# Antibody recognition of a Leptonema transferase hexapeptide repeat protein

The target is a transferase hexapeptide repeat containing protein from Leptonema, possibly a single domain of it.

Target sequence: MSKGFSLEDSPNHRCVNAQPDSVFLHPSSSVIGNVTLGEHCSIWPSTVLRADLGAIEIGRGVNIQDGSILHTDSGGRLTIGDYTLVGHKVMLHGCSIGRACLVGIGTIVLDGAQIGDGAMITAGCLIRGGMKIPPFALVVAKDGDVKVYENKARTLLTVMGSLEYIRLARRYEKGEFGPVSSEEHNASEVEARRILKEMFDRDFK

Starting antibody Fv, numbered sequentially along each chain: VH: EVQLQQSGAELVKPGASVKLSCTSSGFSSTLFYNQWVKQRPEEGLEWIGRIYPFTENIKYDPKFQGKATITVDTSSNTAYLQLNSLTSEDTALYYCTRGYTSLYTSVQYWGQGTLVTVSA VL: DIQMTQSPASLSASVGETVTITCRASGNVNIFVSWFQQKQGKSPQLLVYSASKLADGVPSRFSGSGSGTQYSLKINSLQPEDFGTYYCQHLNLKNRTFGGGTKLEIK

Folding the sequences together gives this model.
């Protein structure tokens, strides 16, 4: 082979792993290297998943919203559990995010951090390296740090949001835009309750 | 507990159409796929296509474009496969299957199969 | 389109032996390779998903491996109930295919 990788031969979506046929990759996103996406995942405009030195593993039904950047160091792993919602302009580096989490707009999560299942990280948080966030916690930015409120996350709303992104991805494929109907919203709530009952064996408000 | 019950065997003439059904019990997730698989006598498995009921998003293998139509009725938990313009090549056992696969788990159920015989 | 070439097409082995069945993709594929067992007159059953993970209830004598274009199913210490036909399946954004199958006969 006279040449390896060249910039002229670099499509936006060049990863070593094929992805399930239900995955949505917006044309302006970049998915590079050892990236594995579960069924129903969606990757939104200007988002970068770069697994050139390590691995990125994304569970089922996850959405990675506009302008977010995911990376990890040499030999590292970045993992995201099923039905997690990653808001706009989030930075994830070498961390582990549980299932059914919300990572709010503009949040930064650093190497070795572990976000428990069902946690809700509000906008603009900095989750320092190695921090452990309890399951179902609500995390709020405060005075350059975070404040953690145990068992205060509204996890049902998170999963409903993730389901609405699954629907939105299919609308993008058809060129259809507009608000979610009340019927669609109710269907998302019914399915979200089923998912959460199966995952955690309990009812959510 | 989870069961997929397929409709009974079909004997049909060339050029006709047939509609097969597959009803789920004990299983109601609309984010699980419904898919159909063909197996001709003494031959291998051929993937026909799948639908996700939550979005009604459908994909077909190119060989089955125009031959097969997959639909669902979520109120009855029933998936359908319609086969058009039947020929002897369509004589086969048709399976339905439902489930999902993630990075860390897989759930998959198969129906008993429906034999379609196309004879002149 | 990506094609899946499964080998061997048939295989005979004795109870207690170890066998390996392979599946080669015509292009780079990923961990979304599954292996199925089909006994005569029965529906296929999932054995392995995501290349190497065992489905619930599958005995540990079954194992899957592989990456890139090469995938294998290994059966250690064959049992009489292991005969049948084995299929690999790959799916990606472009297409899905089954391998041609491997008929395993115990003897």
């Amino acid at each position: 082979m006279s040449k390896g990788f060249s910039l002229e031969d670099s499509p936006n979506h060049r990863c070593v792993n094929a992805q399930p046929d239900s995955v949505f990759l917006h044309p302006s996103s970049s998915v590079i290297g050892n990236v594995t996406l579960g069924e129903h995942c969606s990757i939104w405009p200007s988002t970068v998943l770069r697994a050139d030195l390590g691995a990125i593993e994304i569970g089922r039904g996850v959405n990675i919203q506009d302008g977010s950047i995911l990376h990890t160091d040499s030999g590292g792993r970045l993992t995201i559990g099923d039905y997690t919602l990653v808001g706009h302009k989030v930075m994830l580096h070498g961390c582990s995010i549980g299932r059914a989490c919300l990572v709010g707009i503009g949040t930064i999560v650093l190497d070795g951090a572990q976000i428990g299942d069902g946690a809700m990280i509000t906008a603009g948080c900095l989750i320092r390296g190695g921090m452990k966030i309890p399951p179902f916690a609500l995390v709020v930015a405060k005075d350059g740090d975070v404040k953690v409120y145990e068992n205060k996350a509204r996890t049902l709303l998170t999963v409903m949001g993730s389901l609405e992104y699954i629907r939105l991805a299919r609308r993008y494929e058809k060129g259809e835009f507009g608000p979610v109907s009340s019927e669609e919203h109710n269907a998302s709530e019914v399915e979200a309750r089923r998912i959460l009952k199966e995952m955690f064996d309990r009812d959510f408000k | 507990e989870v069961q997929l019950q397929q409709s009974g065997a079909e004997l049909v003439k060339p050029g006709a159409s047939v509609k097969l059904s597959c009803t789920s019990s004990g299983f109601s997730s609309t984010l699980f796929y419904n898919q159909w698989v063909k197996q001709r006598p003494e031959e291998g498995l051929e993937w026909i296509g799948r639908i996700y009921p939550f979005t009604e998003n459908i994909k077909y293998d190119p060989k089955f474009q125009g031959k097969a139509t997959i639909t669902v009725d979520t109120s009855s938990n029933t998936a359908y496969l319609q086969l058009n313009s039947l020929t002897s090549e369509d004589t086969a056992l048709y399976y339905c299957t439902r489930g999902y696969t993630s990075l860390y788990t897989s759930v998959q159920y198969w129906g008993q199969g429906t034999l379609v015989t196309v004879s002149a | 389109d990506i094609q899946m070439t499964q080998s061997p097409a048939s295989l005979s082995a004795s109870v207690g032996e170890t066998v390996t069945i392979t599946c080669r993709a015509s292009g780079n594929v990923n961990i979304f390779v599954s292996w199925f067992q089909q006994k005569q007159g029965k529906s296929p059953q999932l054995l392995v998903y995501s290349a190497s993970k065992l489905a619930d209830g599958v005995p540990s004598r079954f194992s899957g491996s592989g990456s890139g274009t090469q995938y294998s199913l290994k059966i250690n210490s064959l049992q009489p109930e292991d005969f049948g036909t084995y299929y690999c399946q790959h799916l990606n954004l472009k297409n899905r295919t089954f391998g041609g199958g491997t008929k395993l006969e115990i003897k």

All structures and binding effects described here come from computation, not measurement.

## Candidate 1

Consider heavy-chain Ser29 to Asp and Leu31 to Ile, with light-chain Asn28 to Asp. Ser29 hydrogen-bonds to target Glu191, Leu31 nestles among target His40, Tyr83, Leu163, Ile166 and Glu191, and Asn28 has no lasting contact. Relative to the starting design, the first incumbent, predicted affinity is sharply lowered. No reliable pose emerges. Asp29 may repel Glu191, and isoleucine may fit the pocket poorly.

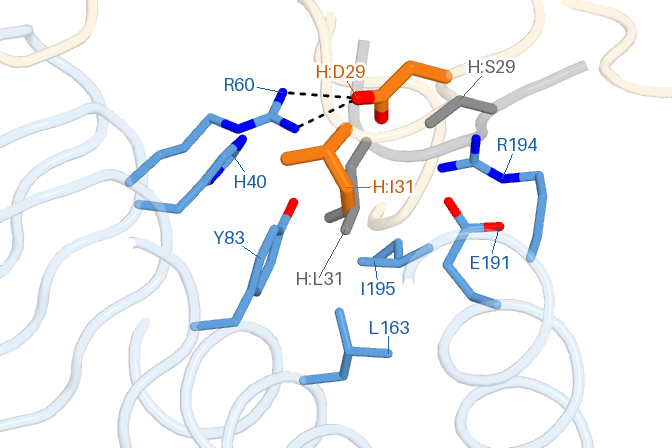
Heavy-chain Leu31 to Ile and Ser29 to Asp near target His40, Tyr83 and Glu191, with old side chains gray, new ones orange and target residues blue. Throughout, dashed lines are the polar contacts of just the one model drawn; a bond that most other predictions lack is treated as absent in the text.

## Candidate 2

Heavy-chain Leu31 goes to Val and Asn57 to Gly, and light-chain Leu93 to Arg. Besides the Leu31 pocket, this involves Asn57's contact with target Arg170 and Leu93's with target Gln19. With these in place, predicted binding falls steeply. The complex cannot be modelled confidently, though both heavy-chain substitutions plausibly sacrifice packing.

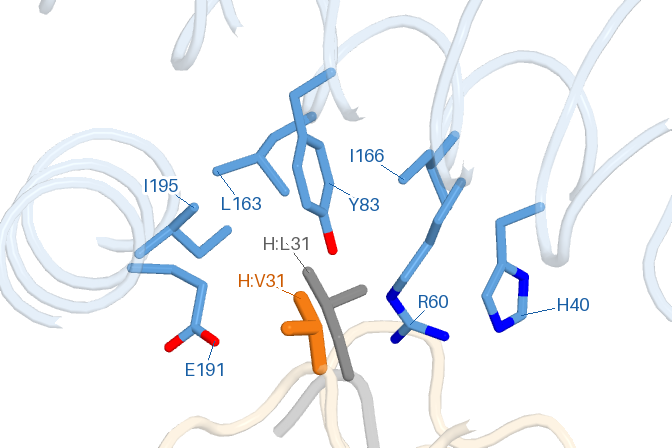
Heavy-chain Leu31 to Val near target Tyr83, Leu163 and Ile166.

## Candidate 3

This candidate changes heavy-chain Thr30 to Val and Tyr100 to Phe, and light-chain Leu93 to Tyr. The original residues meet target Glu191, Arg60 and Gln19, respectively. Engagement with the target will likely be severely impaired. The pose is uncertain, but valine lacks the hydroxyl that Thr30 offers Glu191, which may contribute.

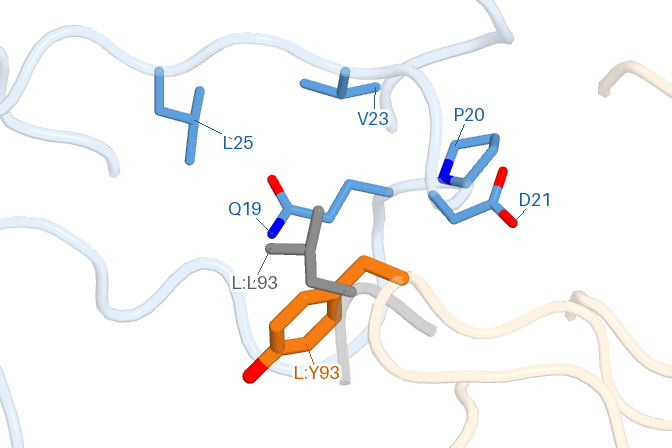
Light-chain Leu93 to Tyr near target Gln19, Pro20 and Asp21.

## Candidate 4

The sole substitution is heavy-chain Tyr52 to Arg, replacing a ring that rests against target Ser22 and His40. Bearing it, the binder is predicted to bind far less strongly. No dependable pose results. Arginine probably forfeits the ring's packing while bringing positive charge near target Arg170.

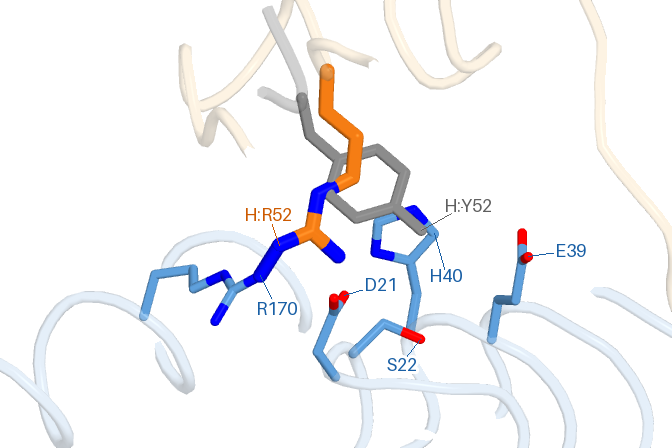
Heavy-chain Tyr52 to Arg near target Ser22, His40 and Arg170.

## Candidate 5

Heavy-chain Thr30 goes to Val, Phe54 to Arg and Leu103 to Phe. Thr30 bonds to target Glu191, Phe54 lies on target Leu163, Arg167 and Ser188, and Leu103 touches target Thr36, Glu57 and Ile58. The modelled interaction suffers greatly. Placement is unreliable, although a cation seems ill suited to a greasy patch bordered by Arg167.

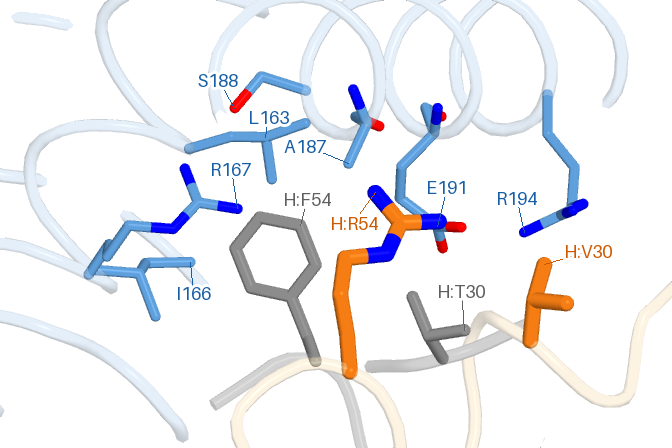
Heavy-chain Phe54 to Arg and Thr30 to Val, overlaid on the earlier pose, near target Leu163, Arg167 and Glu191.

## Candidate 6

Here heavy-chain Thr101 goes to Glu and Tyr104 to Pro, and light-chain Leu93 to Lys. Thr101 grazes target Glu39, Tyr104 has no stable partner, and Leu93 packs and pairs backbones with target Gln19. The variant shows improved predicted binding and becomes the incumbent.

In a shifted pose, Glu101 hydrogen-bonds to target Gln19 and, through the backbone, Glu39. Lys93 forms a salt bridge with target Glu173, despite nearing target Arg170. Pro104 makes no steady contact but may stiffen its loop. The new polar pairings probably help, though their shares cannot be separated.

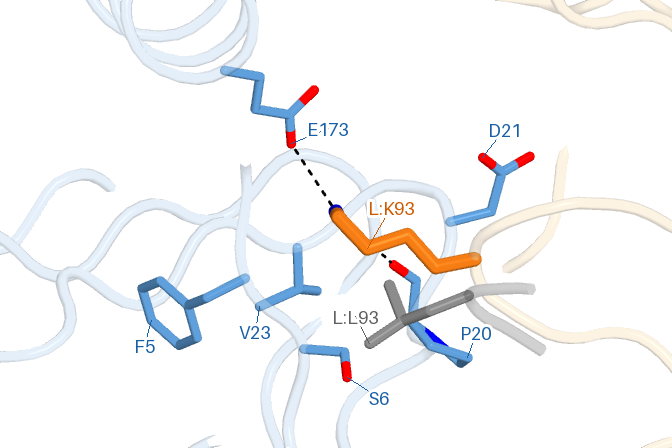
Light-chain Leu93 to Lys near target Asp21 and Glu173, with the old binder overlaid on the new pose.

## Candidate 7

Consider heavy-chain Thr30 to Tyr, with light-chain Phe32 to Val and Lys93 to Leu. Thr30 bonds to target Glu191 through side chain and backbone, Phe32 covers target Ala18 to Pro20, and Lys93 pairs with target Glu173. Predicted affinity is lower than the incumbent's. Tyr30 keeps only the backbone bond, Val32 reaches only Ala18, and the salt bridge disappears. Any of these losses could matter.

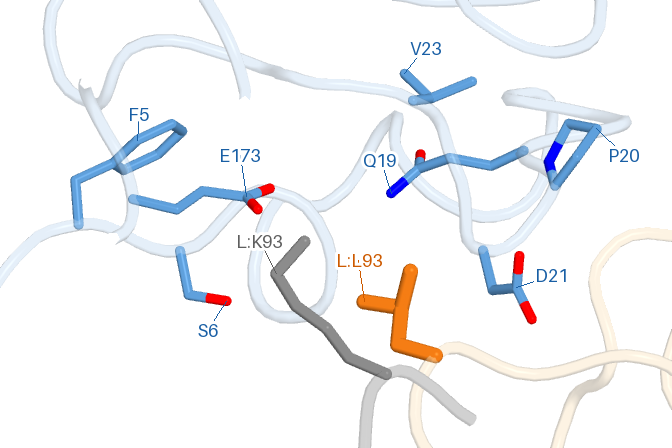
Light-chain Lys93 to Leu near target Pro20, Asp21 and Glu173.

## Candidate 8

Heavy-chain Tyr52 goes to Phe, Asn57 to Asp and Ser102 to Lys, and light-chain Phe32 to Tyr. On the target, Tyr52 contacts Glu39, His40 and Arg170, Asn57 touches Arg170, Ser102 meets Arg60, and Phe32 covers Ala18 to Pro20. With these in place, predicted binding rises, making this the incumbent.

The pose shifts. Phe52 gives up a hydrogen bond to Glu39 but reaches target Ile166, while Asp57 forms a salt bridge with Arg170. Lys102 lies along target Ala18 and Gln19, and Tyr32 hydrogen-bonds to the backbone of target Val16. Better charge matching and nonpolar packing plausibly act together.

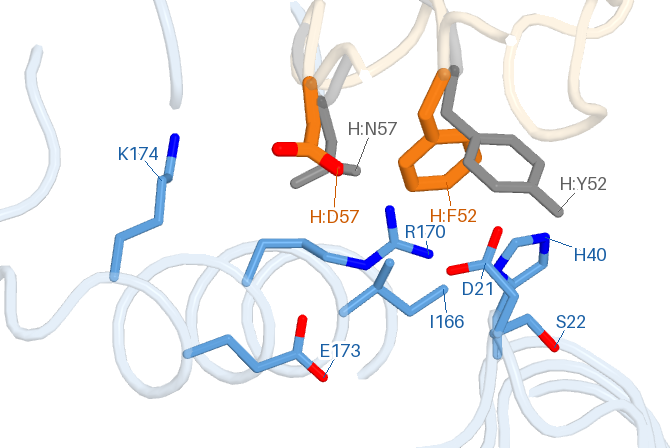
Heavy-chain Tyr52 to Phe and Asn57 to Asp near target His40, Ile166 and Arg170.

## Candidate 9

This candidate combines heavy-chain Arg50 to Lys and Leu103 to His with light-chain Ser50 to Trp and Lys93 to Leu. Arg50 pairs with target Asp21, Leu103 makes only glancing contacts, Ser50 bonds to target Asn17, and Lys93 holds target Glu173 and the backbone of Asp21 and Val23. Engagement will likely be greatly impaired.

The binder repositions. Lys50 retains its salt bridge, His103 remains peripheral, and Trp50 gains packing around Asn17. Leu93 cannot supply lysine's polar bonds, a possible cause shared with candidate 7.

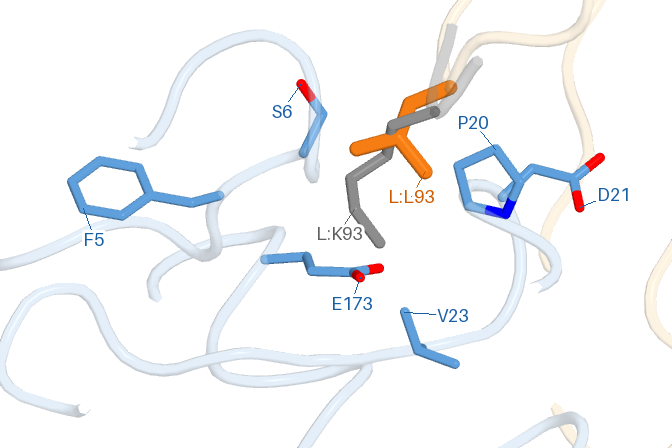
Light-chain Lys93 to Leu near target Asp21, Val23 and Glu173.

## Candidate 10

Heavy-chain Thr55 goes to Asp, and light-chain Asn28 to Phe and Leu91 to His. Thr55 leans on target Arg167, Asn28 has no regular partner, and Leu91 rests on target Gln19 and Pro20. Bearing these substitutions, the binder is expected to bind much less strongly.

Asp55 gains a salt bridge to target Arg170, and Phe28 finds no partner. However, the pose moves, His91 only skims target Asp21, and heavy-chain Tyr33 loses its hold on target Asp21 and Ser22. These losses apparently outweigh the added ion pair.

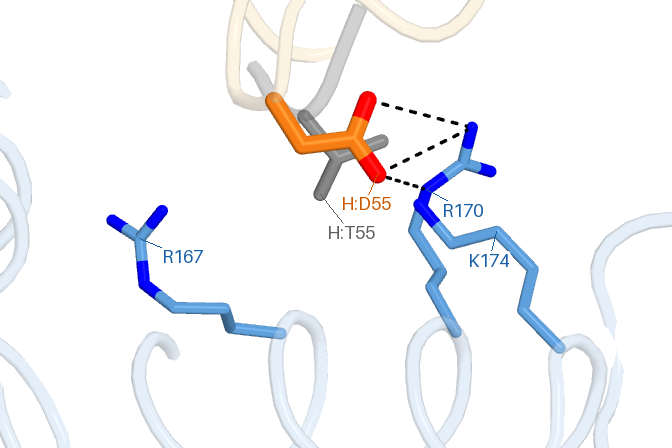
Heavy-chain Thr55 to Asp near target Arg167, Arg170 and Lys174.

## Candidate 11

The substitutions are heavy-chain Thr30 to Arg and Lys102 to Asn, with light-chain Asn92 to Trp and Lys93 to His. On the target, Thr30 bonds to Glu191, Lys102 packs against Ala18 and Gln19, Asn92 brushes Pro20 and Asp21, and Lys93 pairs with Glu173. The predicted interaction suffers badly.

In an altered pose, Asn102 stays by Gln19, and Trp92 and His93 touch Pro20. Arg30 forms no salt bridge with Glu191. Losing both the threonine's side-chain hydrogen bond and the Glu173 pairing is probably costly.

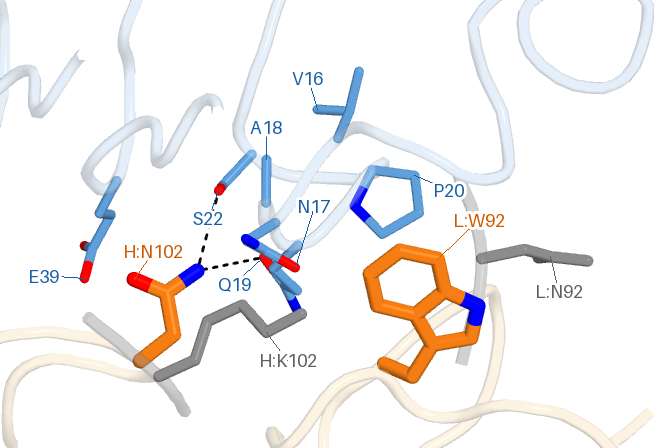
Heavy-chain Lys102 to Asn and light-chain Asn92 to Trp near target Gln19, Pro20 and Glu39.

## Candidate 12

Heavy-chain Thr30 goes to Lys and Phe54 to Ala, and light-chain Tyr32 to Lys. Thr30 holds target Glu191, Phe54 covers target Leu163, Arg167 and Ser188, and Tyr32 engages target Val16 and Pro20. The variant shows greatly reduced predicted binding. No trustworthy pose is found, perhaps because two packing rings and a hydrogen-bonding hydroxyl on Thr30 vanish together.

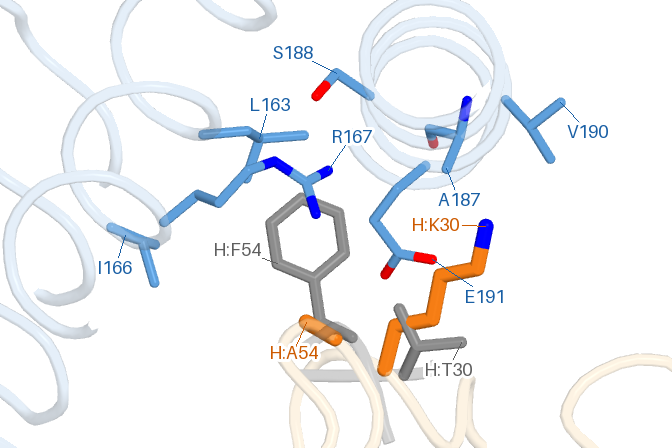
Heavy-chain Phe54 to Ala and Thr30 to Lys, overlaid on the earlier pose, near target Leu163, Arg167 and Glu191.

## Candidate 13

Consider heavy-chain Leu31 to Ser, Tyr33 to Thr and Asp57 to Pro, with light-chain Arg96 to Lys. Leu31 fills its pocket, Tyr33 links target Asp21 and Arg170, Asp57 pairs with Arg170, and Arg96 with Asp21. Predicted affinity is drastically lowered. The pose is unresolved, but the shorter heavy-chain side chains probably weaken several anchors at once.

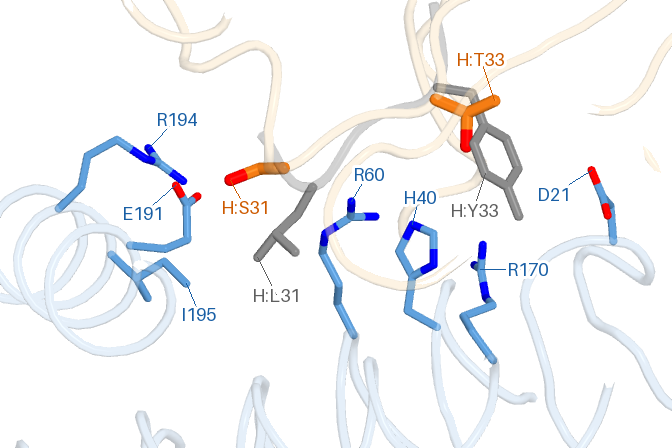
Heavy-chain Leu31 to Ser and Tyr33 to Thr, overlaid on the earlier pose, near target Asp21, His40 and Arg170.

## Candidate 14

Heavy-chain Phe54 goes to Leu and Tyr100 to Phe, and light-chain Ile31 to Met. On the target, Phe54 covers Leu163, Arg167 and Ser188, Tyr100 lies against Glu39 and Arg60, and Ile31 grazes Cys15. With these in place, predicted binding falls. Leu54 contacts target Ile166 and Arg167 but misses Leu163 and Ser188, while Phe100 and Met31 make no sustained contact. The patch may need the broader aromatic face.

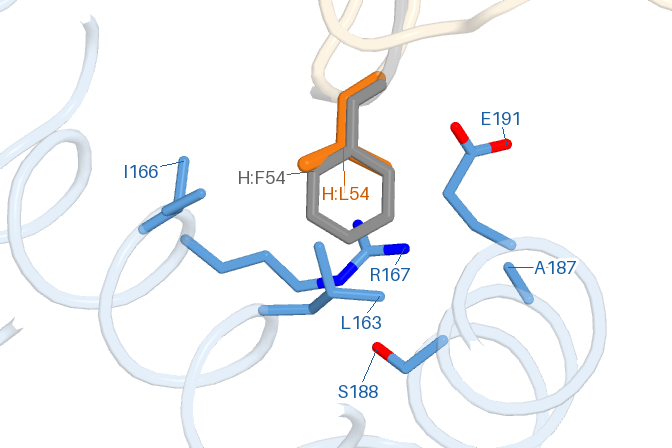
Heavy-chain Phe54 to Leu near target Leu163, Ile166 and Arg167.

## Candidate 15

Heavy-chain Tyr100, which lies against target Glu39 and Arg60, goes to Gly. If the binder takes on this substitution, its engagement will likely be enhanced, and the candidate becomes the incumbent.

Gly100 has no steady target contact. Elsewhere, heavy-chain Phe27 reaches target Glu198, and heavy-chain Glu101 gains a backbone hydrogen bond to Arg60, though it also nears the like-charged Glu198. Some other contacts lapse. Removing the ring may let the loop settle better, which the phenylalanine tried earlier would not allow.

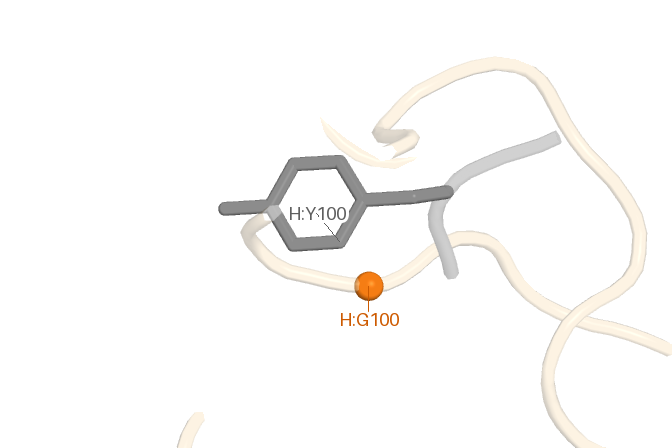
Heavy-chain Tyr100 to Gly, with the old binder overlaid on the new pose and no target residue close enough to draw.

## Candidate 16

Heavy-chain Ser29 goes to Asn, Leu103 to Phe and Thr105 to Ser, and light-chain Leu91 to Arg. On the target, Ser29 bonds to Glu191, Leu103 touches Glu39, Thr105 engages Gln19, Ser22, Glu39 and His40, and Leu91 rests on Gln19 and Pro20. Bearing these substitutions, the binder is predicted to bind far less strongly.

Arg91 hydrogen-bonds to Gln19, but Phe103 makes only faint contact and Ser105 keeps only Glu39. Both Asn29 and heavy-chain Thr30 lose their bonds to Glu191. The loss of this anchor and of Thr105's packing may explain the drop.

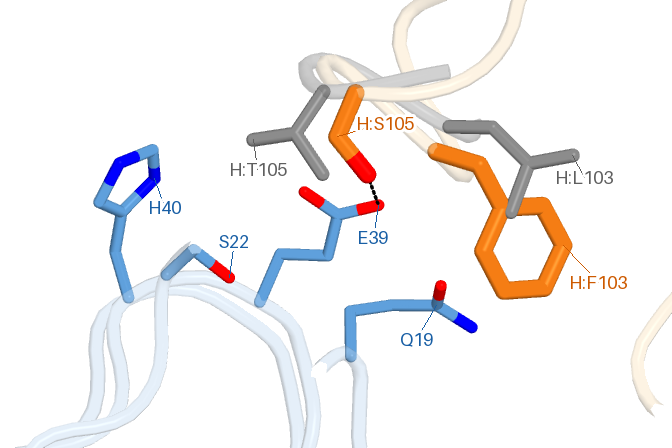
Heavy-chain Thr105 to Ser and Leu103 to Phe near target Gln19, Glu39 and His40.

## Candidate 17

This candidate changes heavy-chain Ser28 to Asp and Leu31 to Phe, and light-chain Leu91 and Asn92 to Val. Ser28 skims target Arg194, Leu31 sits against target Tyr83, Leu163 and Glu191, Leu91 covers target Gln19 and Pro20, and Asn92 brushes Pro20 and target Asp21. The modelled interaction suffers heavily.

Phe31 adds packing on target Ile166 and Ile195 but loses the backbone bond to target His40. Val92 meets Pro20 as Val91 withdraws. Asp28 lands near Glu191, and heavy-chain Ser29 and Thr30 lose bonds to it, suggesting that repulsion or crowding disturbs the loop.

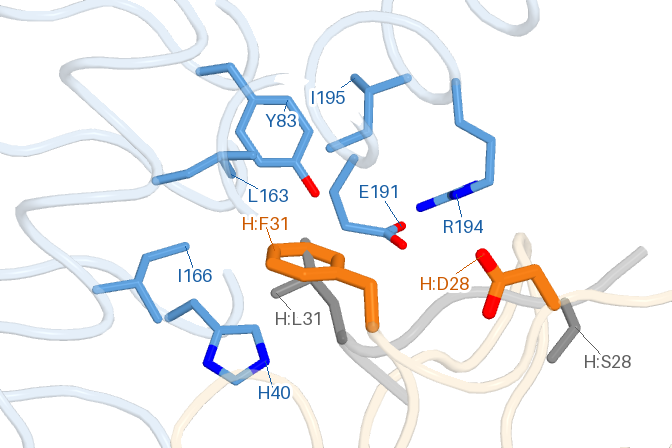
Heavy-chain Leu31 to Phe and Ser28 to Asp near target Tyr83, Glu191 and Arg194.

## What the target favors

Candidate 15 is the best design overall, with a confidently modelled interface and far better predicted binding than the start. It carries heavy-chain Phe52, Asp57, Gly100, Glu101, Lys102 and Pro104, with light-chain Tyr32 and Lys93.

Final sequence: VH: EVQLQQSGAELVKPGASVKLSCTSSGFSSTLFYNQWVKQRPEEGLEWIGRIFPFTEDIKYDPKFQGKATITVDTSSNTAYLQLNSLTSEDTALYYCTRGGEKLPTSVQYWGQGTLVTVSA VL: DIQMTQSPASLSASVGETVTITCRASGNVNIYVSWFQQKQGKSPQLLVYSASKLADGVPSRFSGSGSGTQYSLKINSLQPEDFGTYYCQHLNKKNRTFGGGTKLEIK

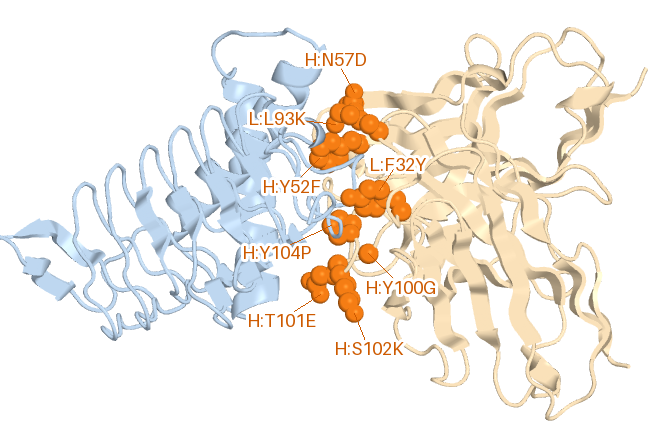
The final complex, with the target pale blue, the binder pale orange and side chains that differ from the start as orange spheres.

The predictions favor small hydroxyl side chains at heavy-chain 29 and 30 for target Glu191, and leucine at heavy-chain 31 against target Tyr83 and Leu163. Aromatic rings at heavy-chain 52 and 54 cover target His40 and the helical surface from Leu163 to Arg170. Heavy-chain Tyr33 links target Asp21 and Arg170. Glycine is preferred at heavy-chain 100, with heavy-chain Thr105 bonding to target Gln19 and Glu39. Light-chain Tyr32 and Leu91 cover the target loop around Pro20.

The favored charges are complementary. Heavy-chain Asp57 faces target Arg170 and Lys174, and light-chain Lys93 faces target Glu173. Heavy-chain Arg50 and Lys59 and light-chain Arg96 surround target Asp21.

The predictions discourage acids near target Glu191, arginine at heavy-chain 52, smaller side chains at heavy-chain 54, and new contacts gained at the expense of existing anchors. Only the Tyr52 to Arg and Tyr100 to Gly substitutions are tested alone, so the other preferences remain inferences from combined changes.